# Changing a nanobody against an AraC-type DNA-binding protein

Our target is an AraC-type DNA-binding protein: MRVVHDHIVALKEFIEGHLDETLSISVIADNYCVSISTLRKQFKKQYSIPLYKFILKQRMERAMLMLKERRHSITDISLMVGYNDLSNFTHAFTNYFGATPSCIVKNFDETAK

Our starting nanobody, numbered sequentially along the chain: QVQLQESGGGLVQAGGSLRLSCAASGGFSVIDIMGWFRQAPGKEREFVAASNSDDGSTYYADSVRGRFTISRDNAKNTVYLEMNSLKPEDTAVYYCAAGSSLFSDATDERYYYFWGQGTQVTVSS

The two are predicted to dock like this:
């Protein structure tokens, strides 16, 4: 039987709703009187994914959906998913998906035709 | 970039079986959802089945439940669709798709980013 921690559920929901912000894991850890190390360990135990990978997944996959929508520039999307440096966003996106954001937009354009 | 290649389509008699395969290539190791959609002539593309590798969940359209089985080989980045008890109304182009597990609606094609070219399945009466 898996132990479910209310603060771990709250952390996951906070991340999902606040990608465009500095995610203050230390504030959440303090509010629940646990160390950041404990918070990370509990998150991985409960959701079977390390916290940093969950944050990366949320940011990258939200960015991909926004690119598919074609409503925002690549620069704007990077900011909306929590990057302050387009180069860092482009590097992370390319490592995650195997193609640059601009290449992906080009492919969506070609497919839509 | 990820590319999806379907195979296994063809012509089959009603009541027969086919197995579709879809292989993902291009070094994309983080695709959690792979699935199948189909489009009959003059109809909208509709969801058939999907597999989520994160939690092992499978999803089926009501029209195929009990007749079709989706399975996945994560080592090969390949998804399979075993189609049994085929009916003429299963005639369609079948498309493999890959996308995000972040949203729970595996039937919504908006959450699929990569699509194959399609493979024709024709079920004669």
């Amino acid at each position: 039987m898996r132990v479910v921690h209310d603060h771990i559920v709250a952390l996951k929901e906070f991340i999902e709703g606040h990608l465009d912000e500095t995610l203050s894991i230390s504030v959440i850890a303090d509010n629940y009187c646990v160390s950041i190390s404990t918070l990370r360990k509990q998150f991985k135990k409960q959701y079977s994914i390390p916290l940093y990978k969950f944050i990366l997944k949320q940011r990258m996959e939200r960015a991909m959906l926004m690119l598919k929508e074609r409503r925002h520039s690549i620069t704007d999307i990077s900011l909306m998913v929590g990057y302050n440096d387009l180069s860092n966003f482009t590097h992370a996106f390319t490592n995650y998906f195997g193609a640059t954001p601009s290449c992906i937009v080009k492919n969506f354009d070609e497919t839509a035709k | 970039q990820v590319q999806l290649q379907e195979s296994g389509g063809g012509l089959v008699q009603a009541g027969g079986s086919l197995r579709l395969s879809c292989a993902a290539s291009g070094g994309f190791s983080v695709i959690d959802i792979m699935g199948w959609f189909r489009q009959a002539p003059g109809k909208e593309r509709e969801f058939v089945a999907a597999s989520n590798s994160d939690d092992g969940s499978t999803y089926y359209a009501d029209s195929v439940r009990g007749r079709f089985t989706i399975s996945r080989d994560n080592a090969k980045n390949t998804v399979y669709l075993e189609m049994n008890s085929l009916k003429p109304e299963d005639t369609a182009v079948y498309y493999c798709a890959a996308g995000s597990s972040l949203f729970s609606d595996a039937t919504d094609e908006r959450y699929y980013y990569f699509w194959g070219q399609g493979t024709q399945v024709t079920v004669s009466s």

Every structure and binding outcome here comes from computation, and nothing has been measured.

## D54E/L102I

On this prediction, D54E/L102I would leave binding about the same, so the start remains our working design. In the binder's CDR2, glutamate keeps the salt bridge that aspartate made with target K57. In CDR3, L102 lies against target K57, Q58 and E61, whereas isoleucine meets Q58, E61 and R62. Both changes conserve the chemistry, which may explain the tie, even though binder Y113 loses its hydrogen bond to E61.

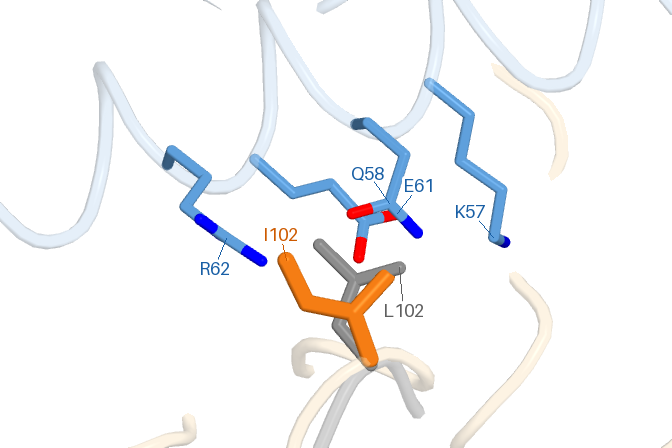
L102I, with the old side chain gray, the new one orange, and target K57, Q58, E61 and R62 blue. These views use one predicted model apiece and draw its polar contacts as dashes; the text counts only contacts that most of the models share.

## S101T/L102I/R110K

For the binder carrying S101T/L102I/R110K, predicted association is disfavored relative to the working design. In CDR3, S101 originally grazes target K57, and R110 grazes L65 and K68. The variant has no reliable placement, so we cannot read its new contacts. Since we just saw isoleucine tolerated, suspicion falls on the other changes or the combination.

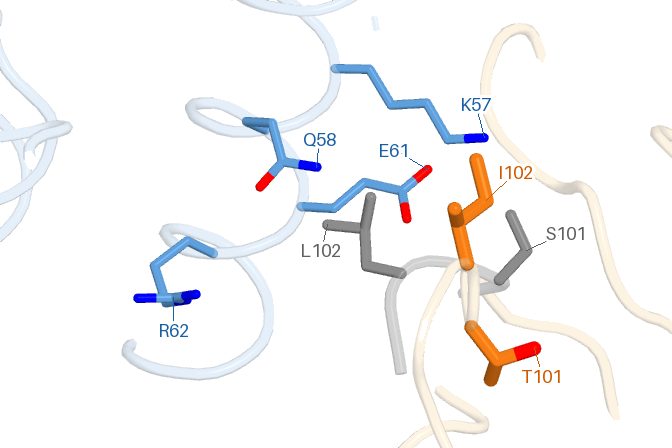
L102I and S101T laid onto the earlier pose, near target K57, Q58, E61 and R62.

## S53W/T58I/L102A

What S53W/T58I/L102A does to predicted binding is weaken it. Binder S53 and T58, in CDR2, have no lasting target contact to begin with. Alanine probably cannot cover the helix surface that L102 does, though a bulky tryptophan could also disturb CDR2. The model finds no convincing pose.

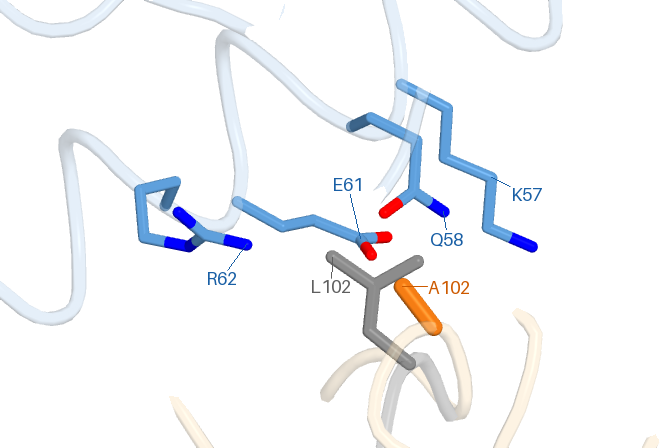
L102A beside target K57, Q58, E61 and R62.

## L102V/Y111L/Y112D

After L102V/Y111L/Y112D, the binder is predicted to bind more loosely, and its position becomes uncertain. In the working design, CDR3's Y111 rests on target L65, and the backbone of Y112 hydrogen-bonds to K68. Aspartate still has that backbone, but removing both rings and shortening L102 may leave the loop poorly supported.

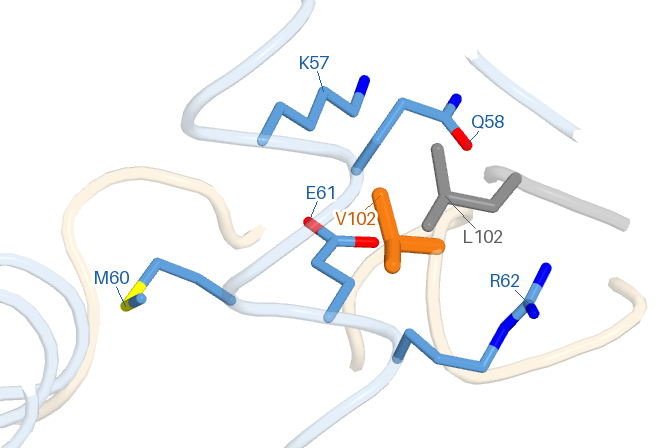
L102V superimposed on the earlier pose, with target K57, Q58, M60, E61 and R62.

## F28T/L102V

On this prediction, F28T/L102V would make binding weaker. Binder F28, in CDR1, lies against target F97. Threonine gives up that aromatic contact while valine shortens the reach of position 102. Either could matter, and we have no dependable pose to tell us more.

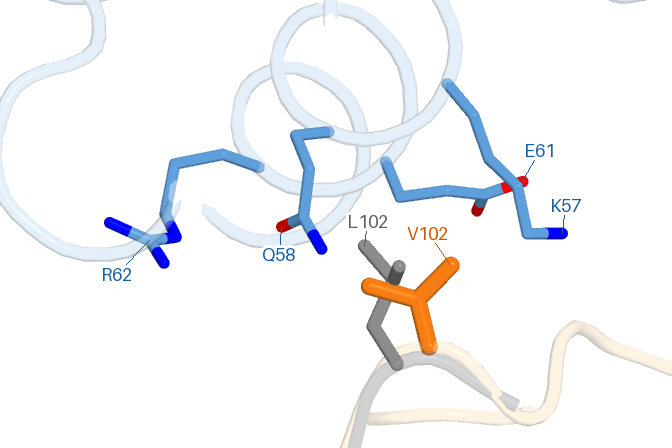
L102V next to target K57, Q58, E61 and R62.

## D32N/S100Y

With D32N/S100Y, the modelled association is less favorable than the working design's, and the pose is unresolved. CDR1's D32 forms a salt bridge with target K57 but also sits near the negative E61, so asparagine removes both an attraction and a repulsion. In CDR3, S100 hydrogen-bonds to E61, and tyrosine may be too large for that spot.

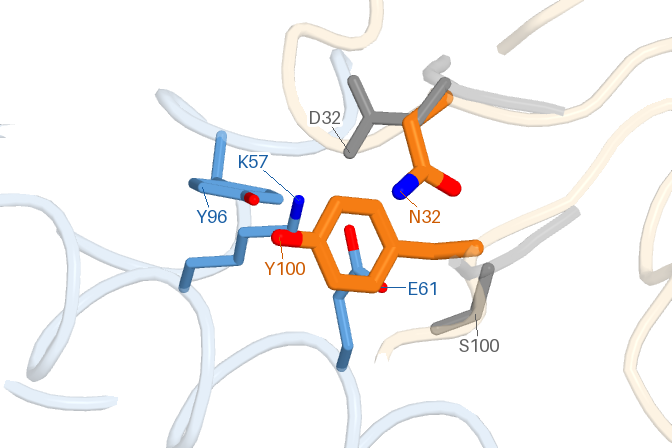
S100Y and D32N laid onto the earlier pose, near target K57, E61 and Y96.

## L102Y/Y113I

The expected effect of L102Y/Y113I is to weaken binding. CDR3's Y113 hydrogen-bonds to target E61 and leans on M64. Isoleucine has neither its hydroxyl nor its broad ring, while tyrosine at 102 may crowd the helix. Without a trustworthy pose, both remain guesses.

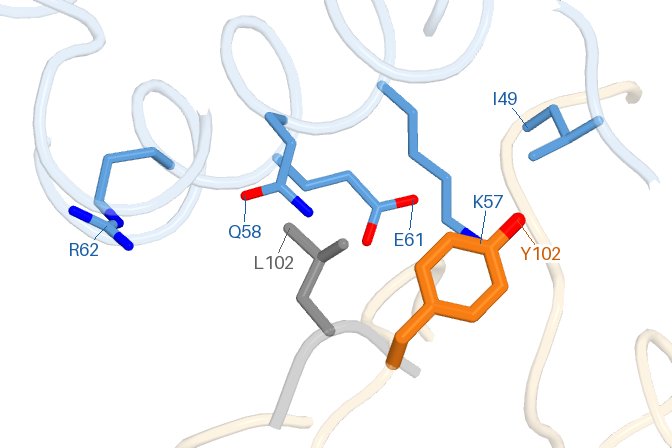
L102Y placed on the earlier pose, among target I49, K57, Q58, E61 and R62.

## F103L/Y113N

After F103L/Y113N, the binder is expected to hold less tightly and has no clear placement. CDR3's F103 originally covers target L65, and leucine offers less surface. Asparagine at 113 can form hydrogen bonds, but is probably too short and polar to replace a ring against M64.

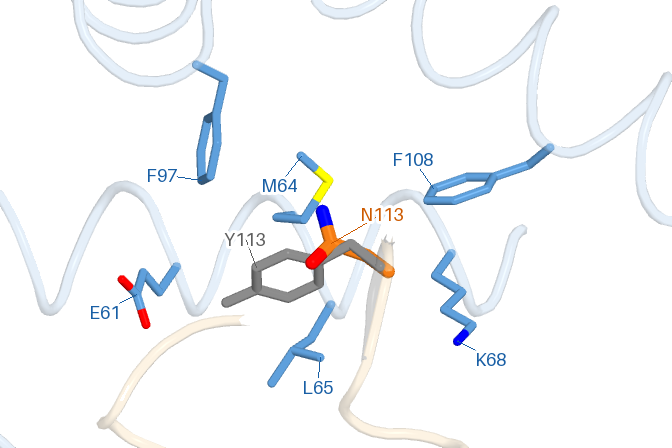
Y113N overlaid on the earlier pose, with target E61, M64, L65, K68, F97 and F108.

## S101G/L102I

On this prediction, S101G/L102I would reduce binding, leaving the pose in doubt. Again isoleucine fares worse when binder S101 changes with it. Serine's faint contact with target K57 hardly explains that, so perhaps it helps shape the loop.

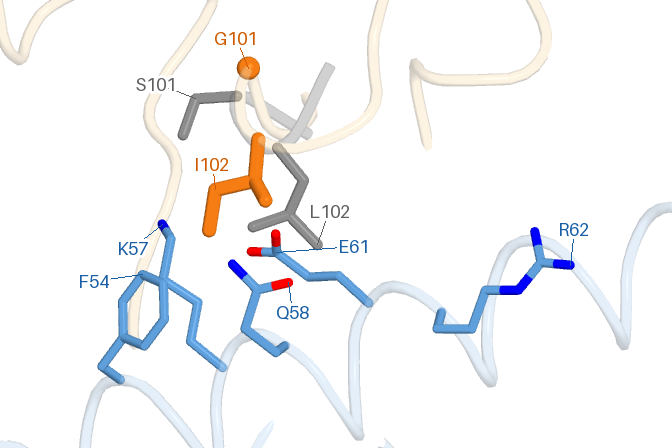
L102I and S101G near target F54, K57, Q58, E61 and R62.

## F28L/L102Q/F114L

For the binder carrying F28L/L102Q/F114L, computed association is less favorable, with no settled pose. We lose the rings that meet target F97 and, from CDR3's F114, target I104. Position 102 also turns polar. Reduced hydrophobic contact is a plausible cause, but we cannot single out one change.

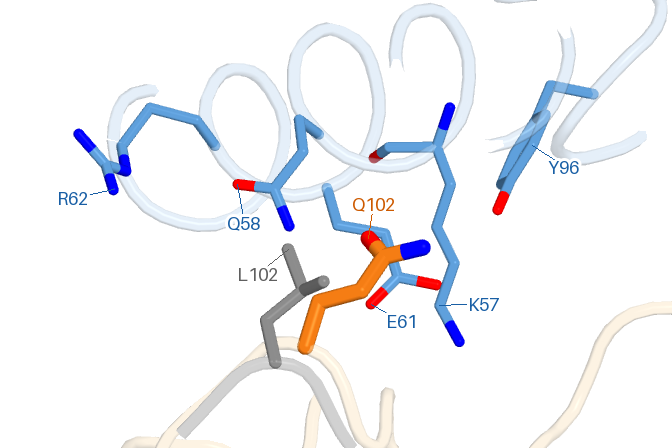
L102Q laid onto the earlier pose, beside target K57, Q58, E61, R62 and Y96.

## F28M/S100Y/Y111L

What F28M/S100Y/Y111L does in the model is weaken binding. Methionine and leucine stay hydrophobic but lack the flat faces that met target F97 and L65. Tyrosine again puts bulk where S100 approaches E61. No credible pose emerges to separate these effects.

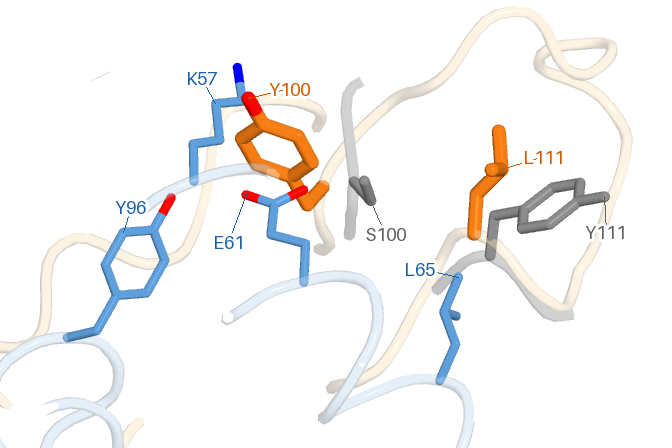
S100Y and Y111L superimposed on the earlier pose, with target K57, E61, L65 and Y96.

## S100N/S101G/Y113A

After S100N/S101G/Y113A, the binder is predicted to bind more weakly, and its placement is unclear. Both side chains that hydrogen-bond to target E61 are replaced, and alanine removes most of the surface facing M64. None of the variants so far displaces the start as our working design.

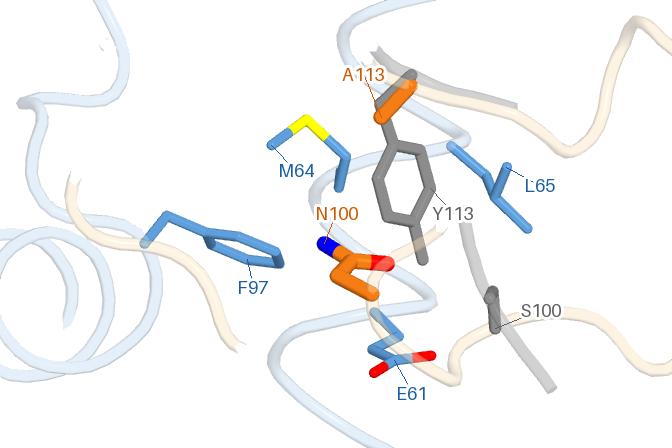
Y113A and S100N placed on the earlier pose, near target E61, M64, L65 and F97.

## F28I/Y113V

On this prediction, F28I/Y113V would loosen binding. Smaller, branched side chains replace the rings against target F97 and M64. The pose is again unreliable, but notice that every replacement of binder Y113 so far belongs to a variant predicted to be weaker.

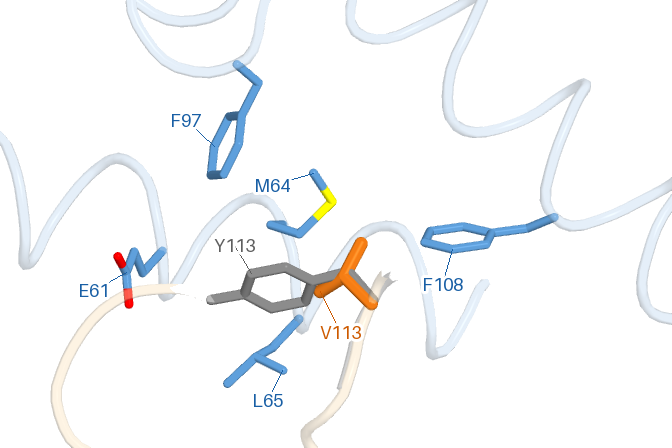
Y113V overlaid on the earlier pose, with target E61, M64, L65, F97 and F108.

## T58I/S100G

For the binder carrying T58I/S100G, predicted association is strongly favored over the working design, and we carry both changes forward. Binder position 58 still makes no steady contact. Glycine at 100 gives up serine's hydrogen bond and only brushes target E61, but its neighbor S101 now hydrogen-bonds to E61 through both backbone and side chain.

Binder V30 takes over target F97 from F28, while L102 leaves K57 and F103 leaves L65. Glycine may let CDR3 settle differently against the helix, which fits the poorer results with larger residues here. Still, no variant isolates it from T58I.

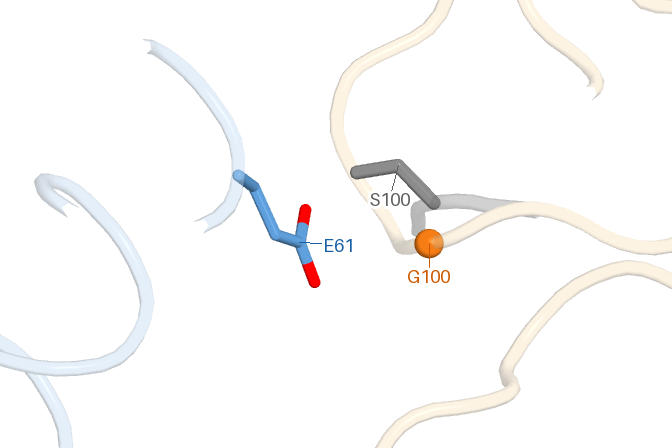
S100G beside target E61.

## F28T/T107G/D108S

What F28T/T107G/D108S does to predicted binding is strengthen it, and this becomes our working design. None of these binder positions holds a steady contact before or after. Elsewhere, binder R110 gains a salt bridge with target E69, and F114 loses contact with F97.

Removing the charge of D108 or loosening CDR3 with glycine might free R110, though the effect would be indirect. F28T appeared earlier in a variant predicted to be weaker, but this time there is no ring contact to lose.

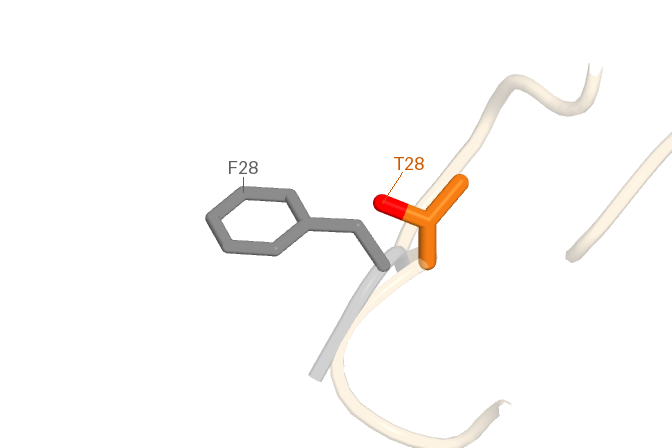
F28T, with no target residue close enough to draw.

## S101R/Y113L

After S101R/Y113L, the binder is expected to bind far more loosely, so we keep the working design. There, S101 hydrogen-bonds to target E61, and Y113 nestles against M64, L65, F97 and F108. Arginine complements glutamate in charge but may not fit where serine does, and leucine probably covers less of the hydrophobic patch. The model cannot place this variant with confidence.

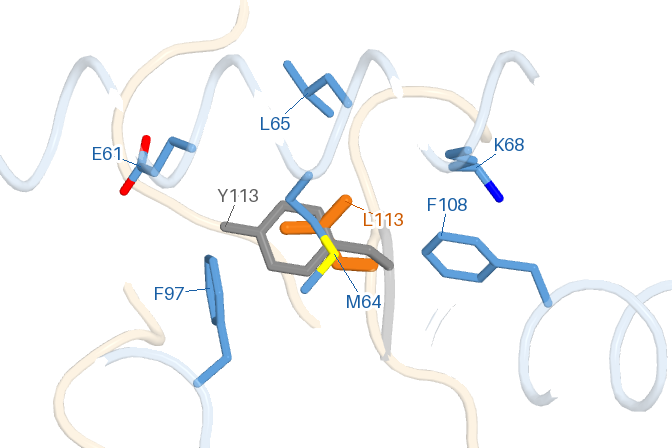
Y113L laid onto the earlier pose, among target E61, M64, L65, K68, F97 and F108.

## The resulting design and what the target wants

Our best design carries F28T/T58I/S100G/T107G/D108S: QVQLQESGGGLVQAGGSLRLSCAASGGTSVIDIMGWFRQAPGKEREFVAASNSDDGSIYYADSVRGRFTISRDNAKNTVYLEMNSLKPEDTAVYYCAAGGSLFSDAGSERYYYFWGQGTQVTVSS

It is predicted to bind far better than the start, with moderate confidence in its interface.

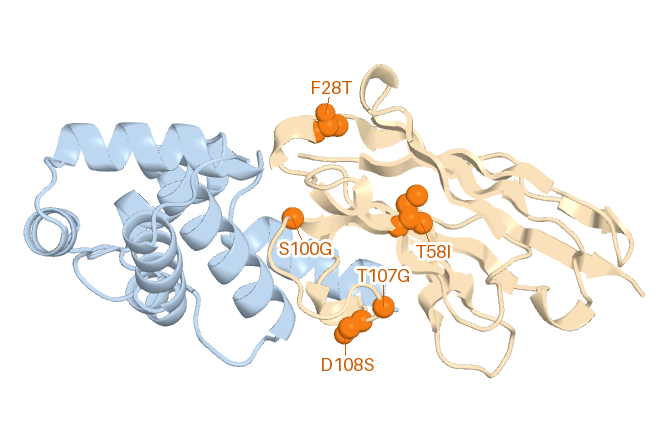
The whole final complex, with the target pale blue, the binder pale orange, and side chains changed from the start as orange spheres.

The predictions favor a CDR3 that lies closely along the target helix bearing E61. On the binder, that means glycine at 100, a small hydrogen-bonding serine at 101, and a medium hydrophobic residue at 102, where leucine rests on E61 and R62 and bonds to E61 through its backbone.

They also favor covering the target's hydrophobic patch. Binder Y113 spans M64, L65, F97 and F108, with Y111 on L65, F114 on M64, and V30 on Y96 and F97. Around it, an acidic D32 pairs with target K57, a basic R110 pairs with E69, and the Y112 backbone bonds to K68.

The predictions argue against bulk at binder position 100, replacing S101, making 102 smaller, polar or aromatic, and removing the ring at 113. Because every variant combines changes, treat these as patterns rather than proof about any single residue.